Mutating a nanobody against aminodeoxychorismate synthase

The target was the type-1 glutamine amidotransferase domain of aminodeoxychorismate synthase from Streptomyces griseus. The site combined a largely nonpolar helical patch with neighboring strands and loops bearing charged side chains.

Target sequence: RTLLVDNYDSFTYNLFHYLSRANGREPEVIRNDDPAWRPGLLDAFDNVVLSPGPGTPHRPADFGLCARIAEEGRLPVLGVCLGHQGMALAHGARVGRAPEPRHGRTSAVRHDGTGLFEGLPQPLEVVRYHSLAVTELPPELEATAWSEDGVLMALRHRTLPLWGVQFHPESIGTQDGHRLLANFRDLTERHGRT

Starting nanobody: EVQLVESGGGLVRAGGSLRLSCAASLRSSDLYINWMGWFRQDPGKEREFVAAIVALGTRTSYPDSVKGRFTISKDNARNAVYLQMNNLKPEDTAVYYCAVEVWDDDDEDYYEYWGQGTQVTVSS

This is the structural model for those sequences.
Amino acid sequence: RTLLVDNYDSFTYNLFHYLSRANGREPEVIRNDDPAWRPGLLDAFDNVVLSPGPGTPHRPADFGLCARIAEEGRLPVLGVCLGHQGMALAHGARVGRAPEPRHGRTSAVRHDGTGLFEGLPQPLEVVRYHSLAVTELPPELEATAWSEDGVLMALRHRTLPLWGVQFHPESIGTQDGHRLLANFRDLTERHGRT
Amino acid sequence: EVQLVESGGGLVRAGGSLRLSCAASLRSSDLYINWMGWFRQDPGKEREFVAAIVALGTRTSYPDSVKGRFTISKDNARNAVYLQMNNLKPEDTAVYYCAVEVWDDDDEDYYEYWGQGTQVTVSS
């Protein structure tokens, strides 16, 4: 079971559908400011996905509940776009201006072939909707993918079950987006066995 | 565009405790704190990192020299940070500076601001 935390994303429906197909069941959705949220809510779920969203992860209201979830790492977490950036910030990374803003354009991404990227094409063509990017990583985070113009496009935590992608796997223009989400499901299953 | 107000320094005997406070005043709604922290400086030396806490989340950082004795905490509503210093040693004598890093959403860049410093003196 997946909890999808919605950062008020205009296209959360696409991510919802991609997760439904990958998992064979619909995710449960809450907003990043859900007043019913409590620490024990995560006990009912196997993993969490932090959605894209408008705004900036630097503004606490734009990231809301996602910050605590991303910091704690109690369950496998995938952060997408804003979710990726906020996850990085919560762990001490720096998020700043990308060299060139991208709004609906594709990029070739070189990746490490592991985890989220297991069995995916090299390079991977992805859709980007961002003007900000993760620019510096603390020792606890490691980069797992890069664009041709040197933008960090994916990360993972070295010890916690946390992954982030700057691009949009839920976009039709992203190559093998369904397989990436299936890989997150597989990582979740492996985490549960250990 | 950011003012830092520090307080809490003073004279204390070895083994004693002090609590430093620092509040940031942000003059624009486009500024967001990234982290706040404390540095200290002996005369003639470079500033030494003492403690920091991120604004988003609860991550803290300390050097080995103060780990276990100093605790940084925050009050996000007041844009304030506190340094609880326990089991103070003469080696902790220094001017302590509050520092903040802010993200300016208009410029899309980071800026650092520093306080005026507060003297902490630990007598043997």

Residues are numbered sequentially along each chain, not by an antibody scheme, and all mutations were in the binder. Every structure and binding effect described here was computed rather than measured.

At the start, the binder's CDR2 lay against the helices through L56, T58 and R59. Its CDR3 reached the strands and target H58, with contacts from E101, W103, D107, E108 and Y110, while Y32 in CDR1 rested on the target's H58–P60 loop. Each candidate was made from, and compared with, the best design so far, called the parent.

Candidate 1. The G57Y/E108Q variant was predicted to bind about as well as the parent, which was kept. Glycine had only grazed target E71, whereas tyrosine packed against A67, E71, L89 and A90. However, binder L56 traded target F63, A67 and L89 for P60, and Q108 lost the salt bridge to target R97. Gains and losses may have cancelled.

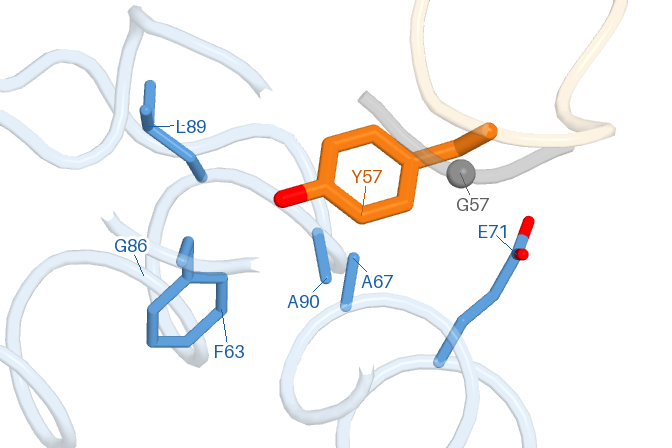
G57Y near target A67, E71, L89 and A90, with the old side chain gray, the new one orange and target residues blue. The close-ups each come from a single predicted structure, whose polar contacts are dashed; the text counts only contacts that most of the models share.

Candidate 2. The thing to know about D105E is that it left predicted binding essentially alone. Aspartate had brushed target T56, and the longer glutamate formed a salt bridge with target R59. Surface charge pairs often gain little over contact with water, which may explain the result. The parent stayed.

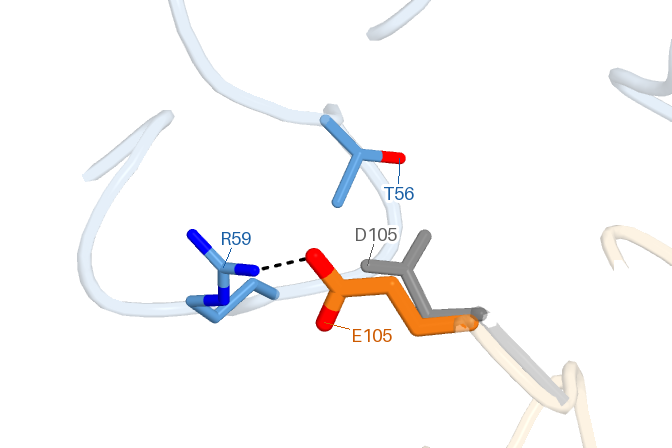
D105E with target T56 and R59.

Candidate 3. For L56W with Y110F, predicted affinity was severely compromised, and both were dropped. No reliable pose emerged. In the parent, L56 had nestled among target F63, A67, G86, L89 and A90, and Y110 had hydrogen-bonded to target H58 and the V95 backbone. Tryptophan may have been too bulky, and phenylalanine lacks tyrosine's hydroxyl, but their effects could not be separated.

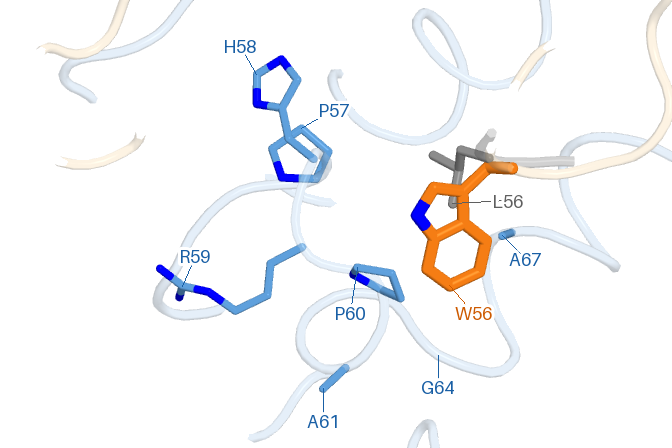
L56W near target P57, P60, G64 and A67.

Candidate 4. G57H appeared to impair modelled binding and was not kept. Unlike glycine, histidine packed against target A67, E71 and A90, hydrogen-bonding to E71 and the A67 backbone. Meanwhile, binder L56 exchanged target F63 and A67 for P60. Tyrosine had caused a similar shift without a net penalty, so the contacts did not readily explain the decline.

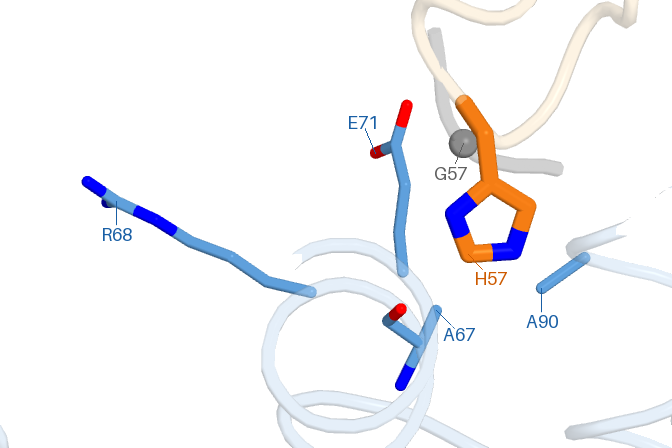
G57H with target A67, R68, E71 and A90.

Candidate 5. Once W103H was made, the predicted interaction was badly undermined, so the parent remained. Tryptophan had lain against target H58, G96 and L132, while the variant could not be placed with confidence. The smaller, more polar histidine probably could not cover that surface.

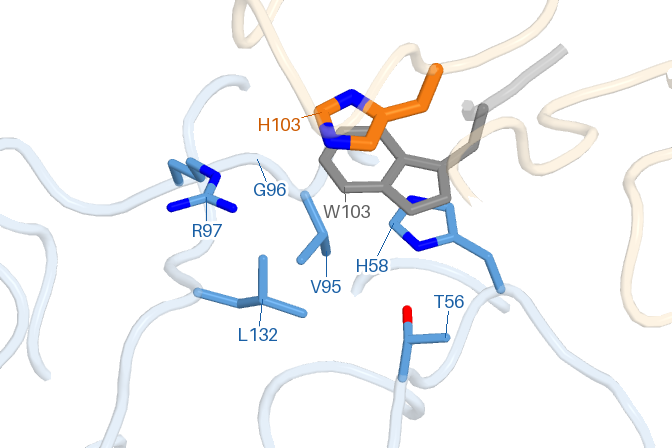
W103H with target H58, G96 and L132.

Candidate 6. The D30R/L56I/D105Q variant was predicted to bind better and became the parent. Isoleucine kept leucine's contacts with target F63 and A90, added P60 and gave up A67, G86 and L89. Glutamine settled against target T56, which aspartate had hardly reached. Binder position 30 made no lasting contact before or after. Better fit or reduced negative charge could have helped, but no mutation could be credited alone.

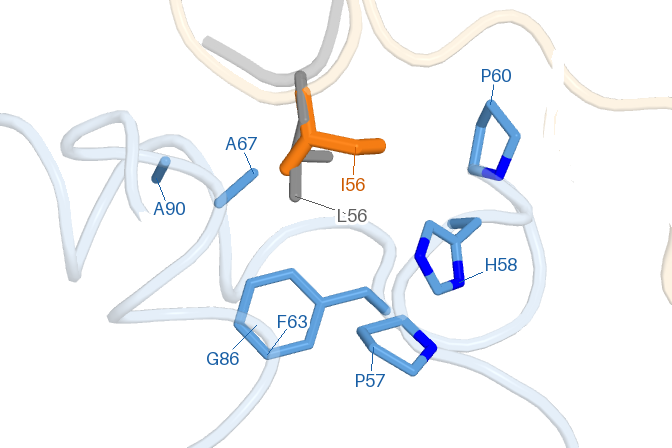
L56I near target P60, F63, A67 and A90.

Candidate 7. The thing to know about R59D is that it greatly weakened the predicted interaction. The binder's arginine had paired with target E140, packed against H91 and G92, and hydrogen-bonded to the H91 backbone. Aspartate gave no dependable pose, plausibly because it was short and brought a negative charge toward target E140. It was discarded.

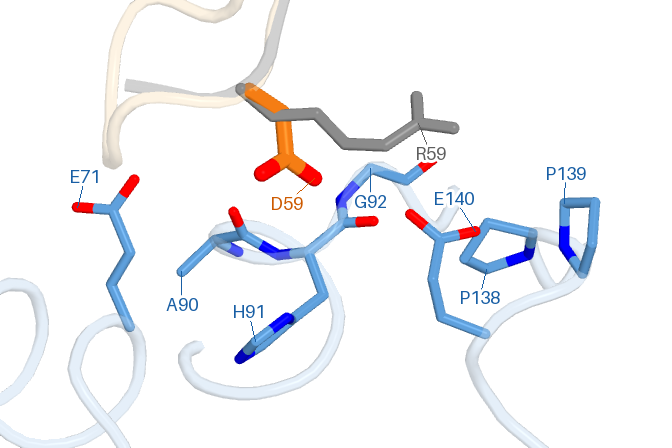
R59D laid onto the parent's pose, near target H91, G92 and E140.

Candidate 8. With W103Q and Q105N, computed affinity was heavily compromised, and neither was retained. The parent's packing against target H58, G96, L132 and T56 gave way to an uncertain pose. Losing the tryptophan ring was the likelier cause, given candidate 5, although shortening binder residue 105 may have contributed.

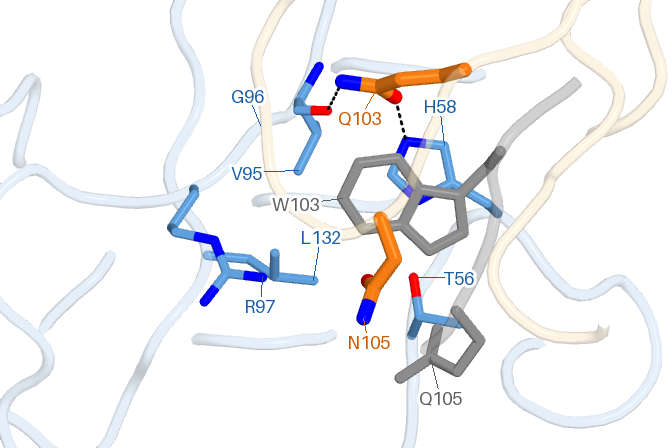
W103Q and Q105N with target T56, H58, G96 and L132.

Candidate 9. V54F, T58D and E101Q together appeared to impair predicted binding and were set aside. Valine had skimmed target A90, and phenylalanine found no stable contact. Aspartate lost threonine's hydrogen bonds to target E71, perhaps through charge repulsion, while glutamine lost the salt bridge to target R94. Binder I56 also moved from target P60 to A67, and binder R59 lost its bond to the target H91 backbone. The lost polar contacts offered a plausible joint explanation.

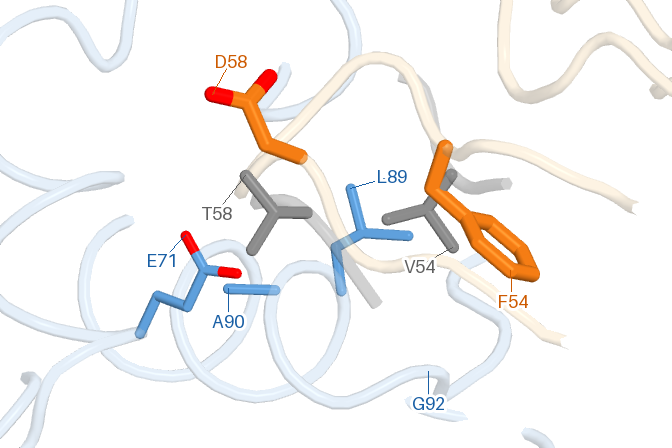
T58D and V54F near target E71, L89, A90 and G92.

Candidate 10. Once R59W and Q105S were made, the modelled interaction was roughly preserved, and the parent stayed. Tryptophan retained arginine's contacts with target H91 and G92 and replaced the E140 salt bridge with a hydrogen bond. Serine lost glutamine's packing against target T56. This suggested that binder position 59 did not require a positive charge.

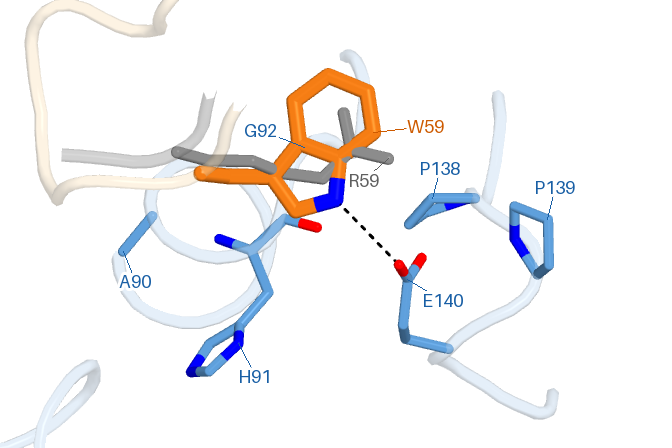
R59W with target H91, G92 and E140.

Candidate 11. The T58S/E101S/W103V variant was predicted to bind far worse and was rejected. No trustworthy pose was found. The replaced residues had engaged target E71, R94 and the H58/G96/L132 surface, respectively. Removing tryptophan might have sufficed, but the other mutations could have added to the loss.

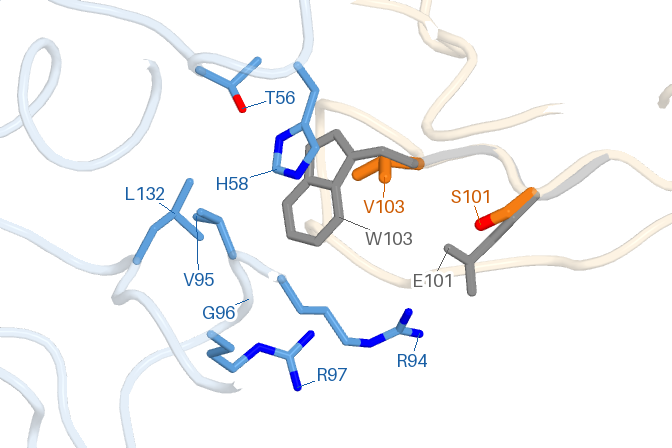
W103V and E101S laid onto the parent's pose, near target H58, R94, G96 and L132.

Candidate 12. The thing to know about Y32G, I56L and T58Q is that together they left predicted binding about level, so the parent stood. Glycine gave up tyrosine's hold on target H58 and R59, leucine exchanged target P60 for A67 and L89, and glutamine still hydrogen-bonded to target E71. Binder R59 lost its bond to the target H91 backbone. New contacts from binder S29, W103 and E108 to target R59, T56 and S131, respectively, may have compensated.

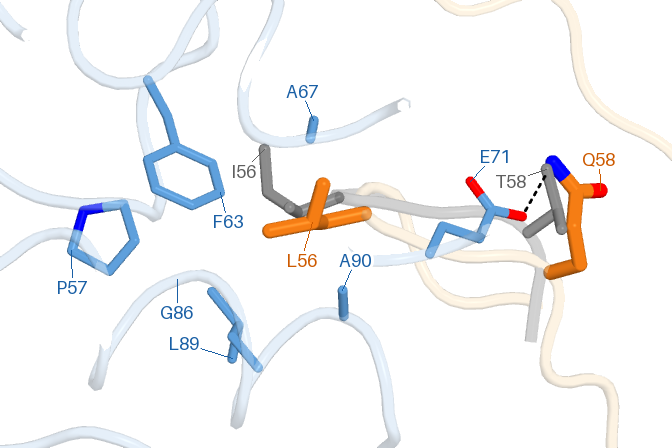
I56L and T58Q near target F63, A67, E71, L89 and A90.

Candidate 13. For V54S with W103H, expected affinity was sharply compromised, and both were dropped. The pose was again uncertain. Valine had made only marginal contact with target A90, so losing tryptophan's packing against target H58, G96 and L132 probably dominated, as candidate 5 suggested.

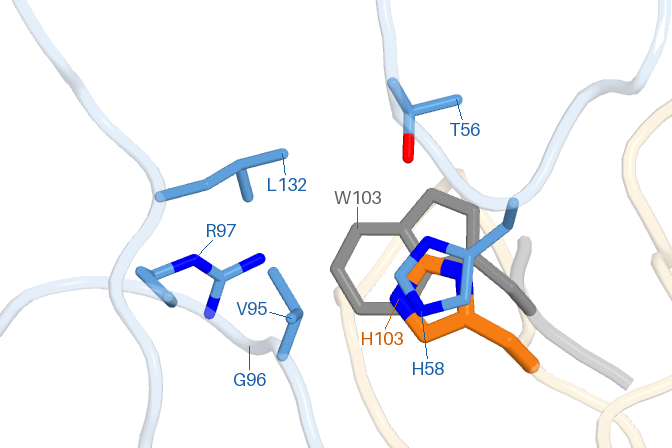
W103H near target H58, V95, G96 and L132.

Candidate 14. G57S appeared to improve computed binding, and this candidate became the parent. Where glycine had scarcely met target A67 and E71, serine packed against E71 and A90 and hydrogen-bonded to the A90 backbone. Binder I56 lost contact with target P60 and F63. A small hydroxyl side chain seemingly suited this spot better than the rings tried earlier.

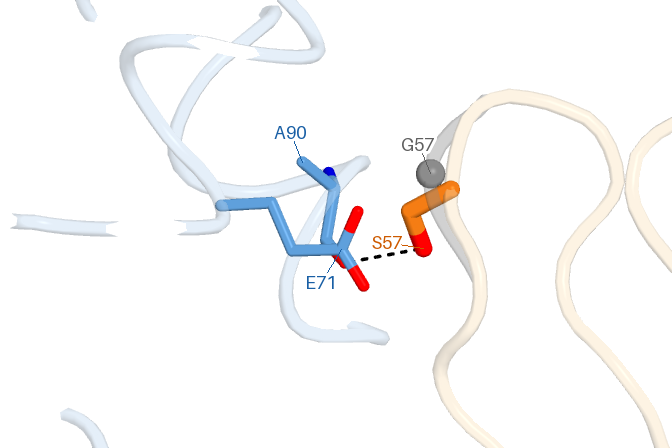
G57S with target E71 and A90.

Candidate 15. Once E101S was made, the predicted interaction was undermined, and glutamate was kept. The salt bridge to target R94 vanished, and serine made no consistent contact in its place. Because this mutation stood alone, it gave clearer evidence than candidate 9 that this charge pair mattered.

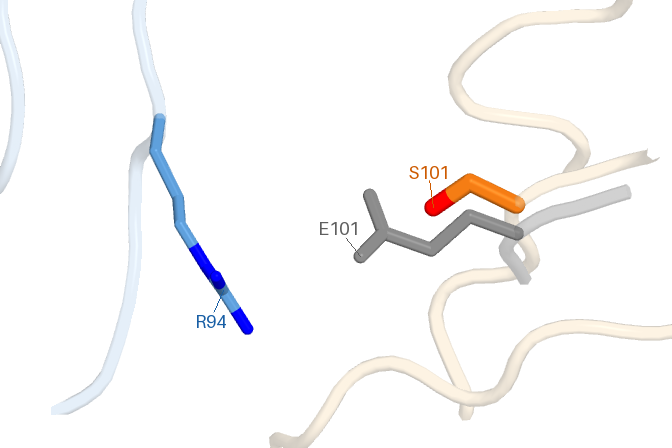
E101S with target R94.

Candidate 16. The R59Y/E112K variant was predicted to bind better and became the parent. Tyrosine kept the packing against target H91 and G92 but lost the H91 backbone bond. In place of arginine's salt bridge, it lay against target E140 and hydrogen-bonded to it. Binder position 112 had no persistent contact either way. The ring's fit may have helped, although a longer-range charge effect from E112K could not be excluded.

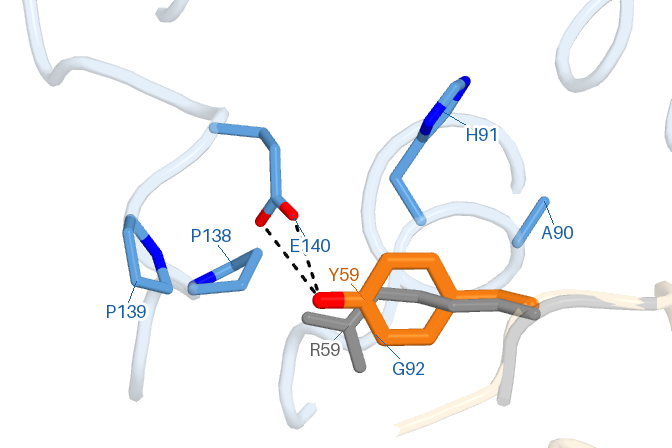
R59Y with target H91, G92 and E140.

Candidate 16 was the best design overall and was predicted to bind far better than the starting nanobody. It carried D30R, L56I, G57S, R59Y, D105Q and E112K.

Final sequence: EVQLVESGGGLVRAGGSLRLSCAASLRSSRLYINWMGWFRQDPGKEREFVAAIVAISTYTSYPDSVKGRFTISKDNARNAVYLQMNNLKPEDTAVYYCAVEVWDQDDEDYYKYWGQGTQVTVSS

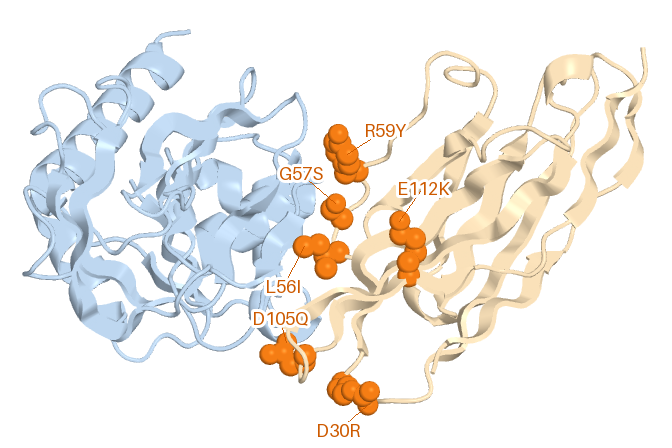
The final complex, with the target pale blue, the binder pale orange and side chains that differ from the start as orange spheres.

In the binder's CDR3, the predictions favored tryptophan at 103 against target H58, G96 and L132, and glutamate at 101 opposite target R94. Binder Y110 remained against target H58, R94 and V95, though it was never tested alone. In CDR2, they favored a medium aliphatic residue at 56, a small hydroxyl at 57 beside target A90, a neutral hydrogen-bonding residue at 58 for target E71, and a large hydrogen-bond donor at 59 facing target E140. They disfavored shrinking binder residue 103, removing the charge at 101, and placing histidine at 57 or aspartate at 59. Tryptophan at 56 and aspartate at 58 also looked unfavorable, but were seen only in combinations.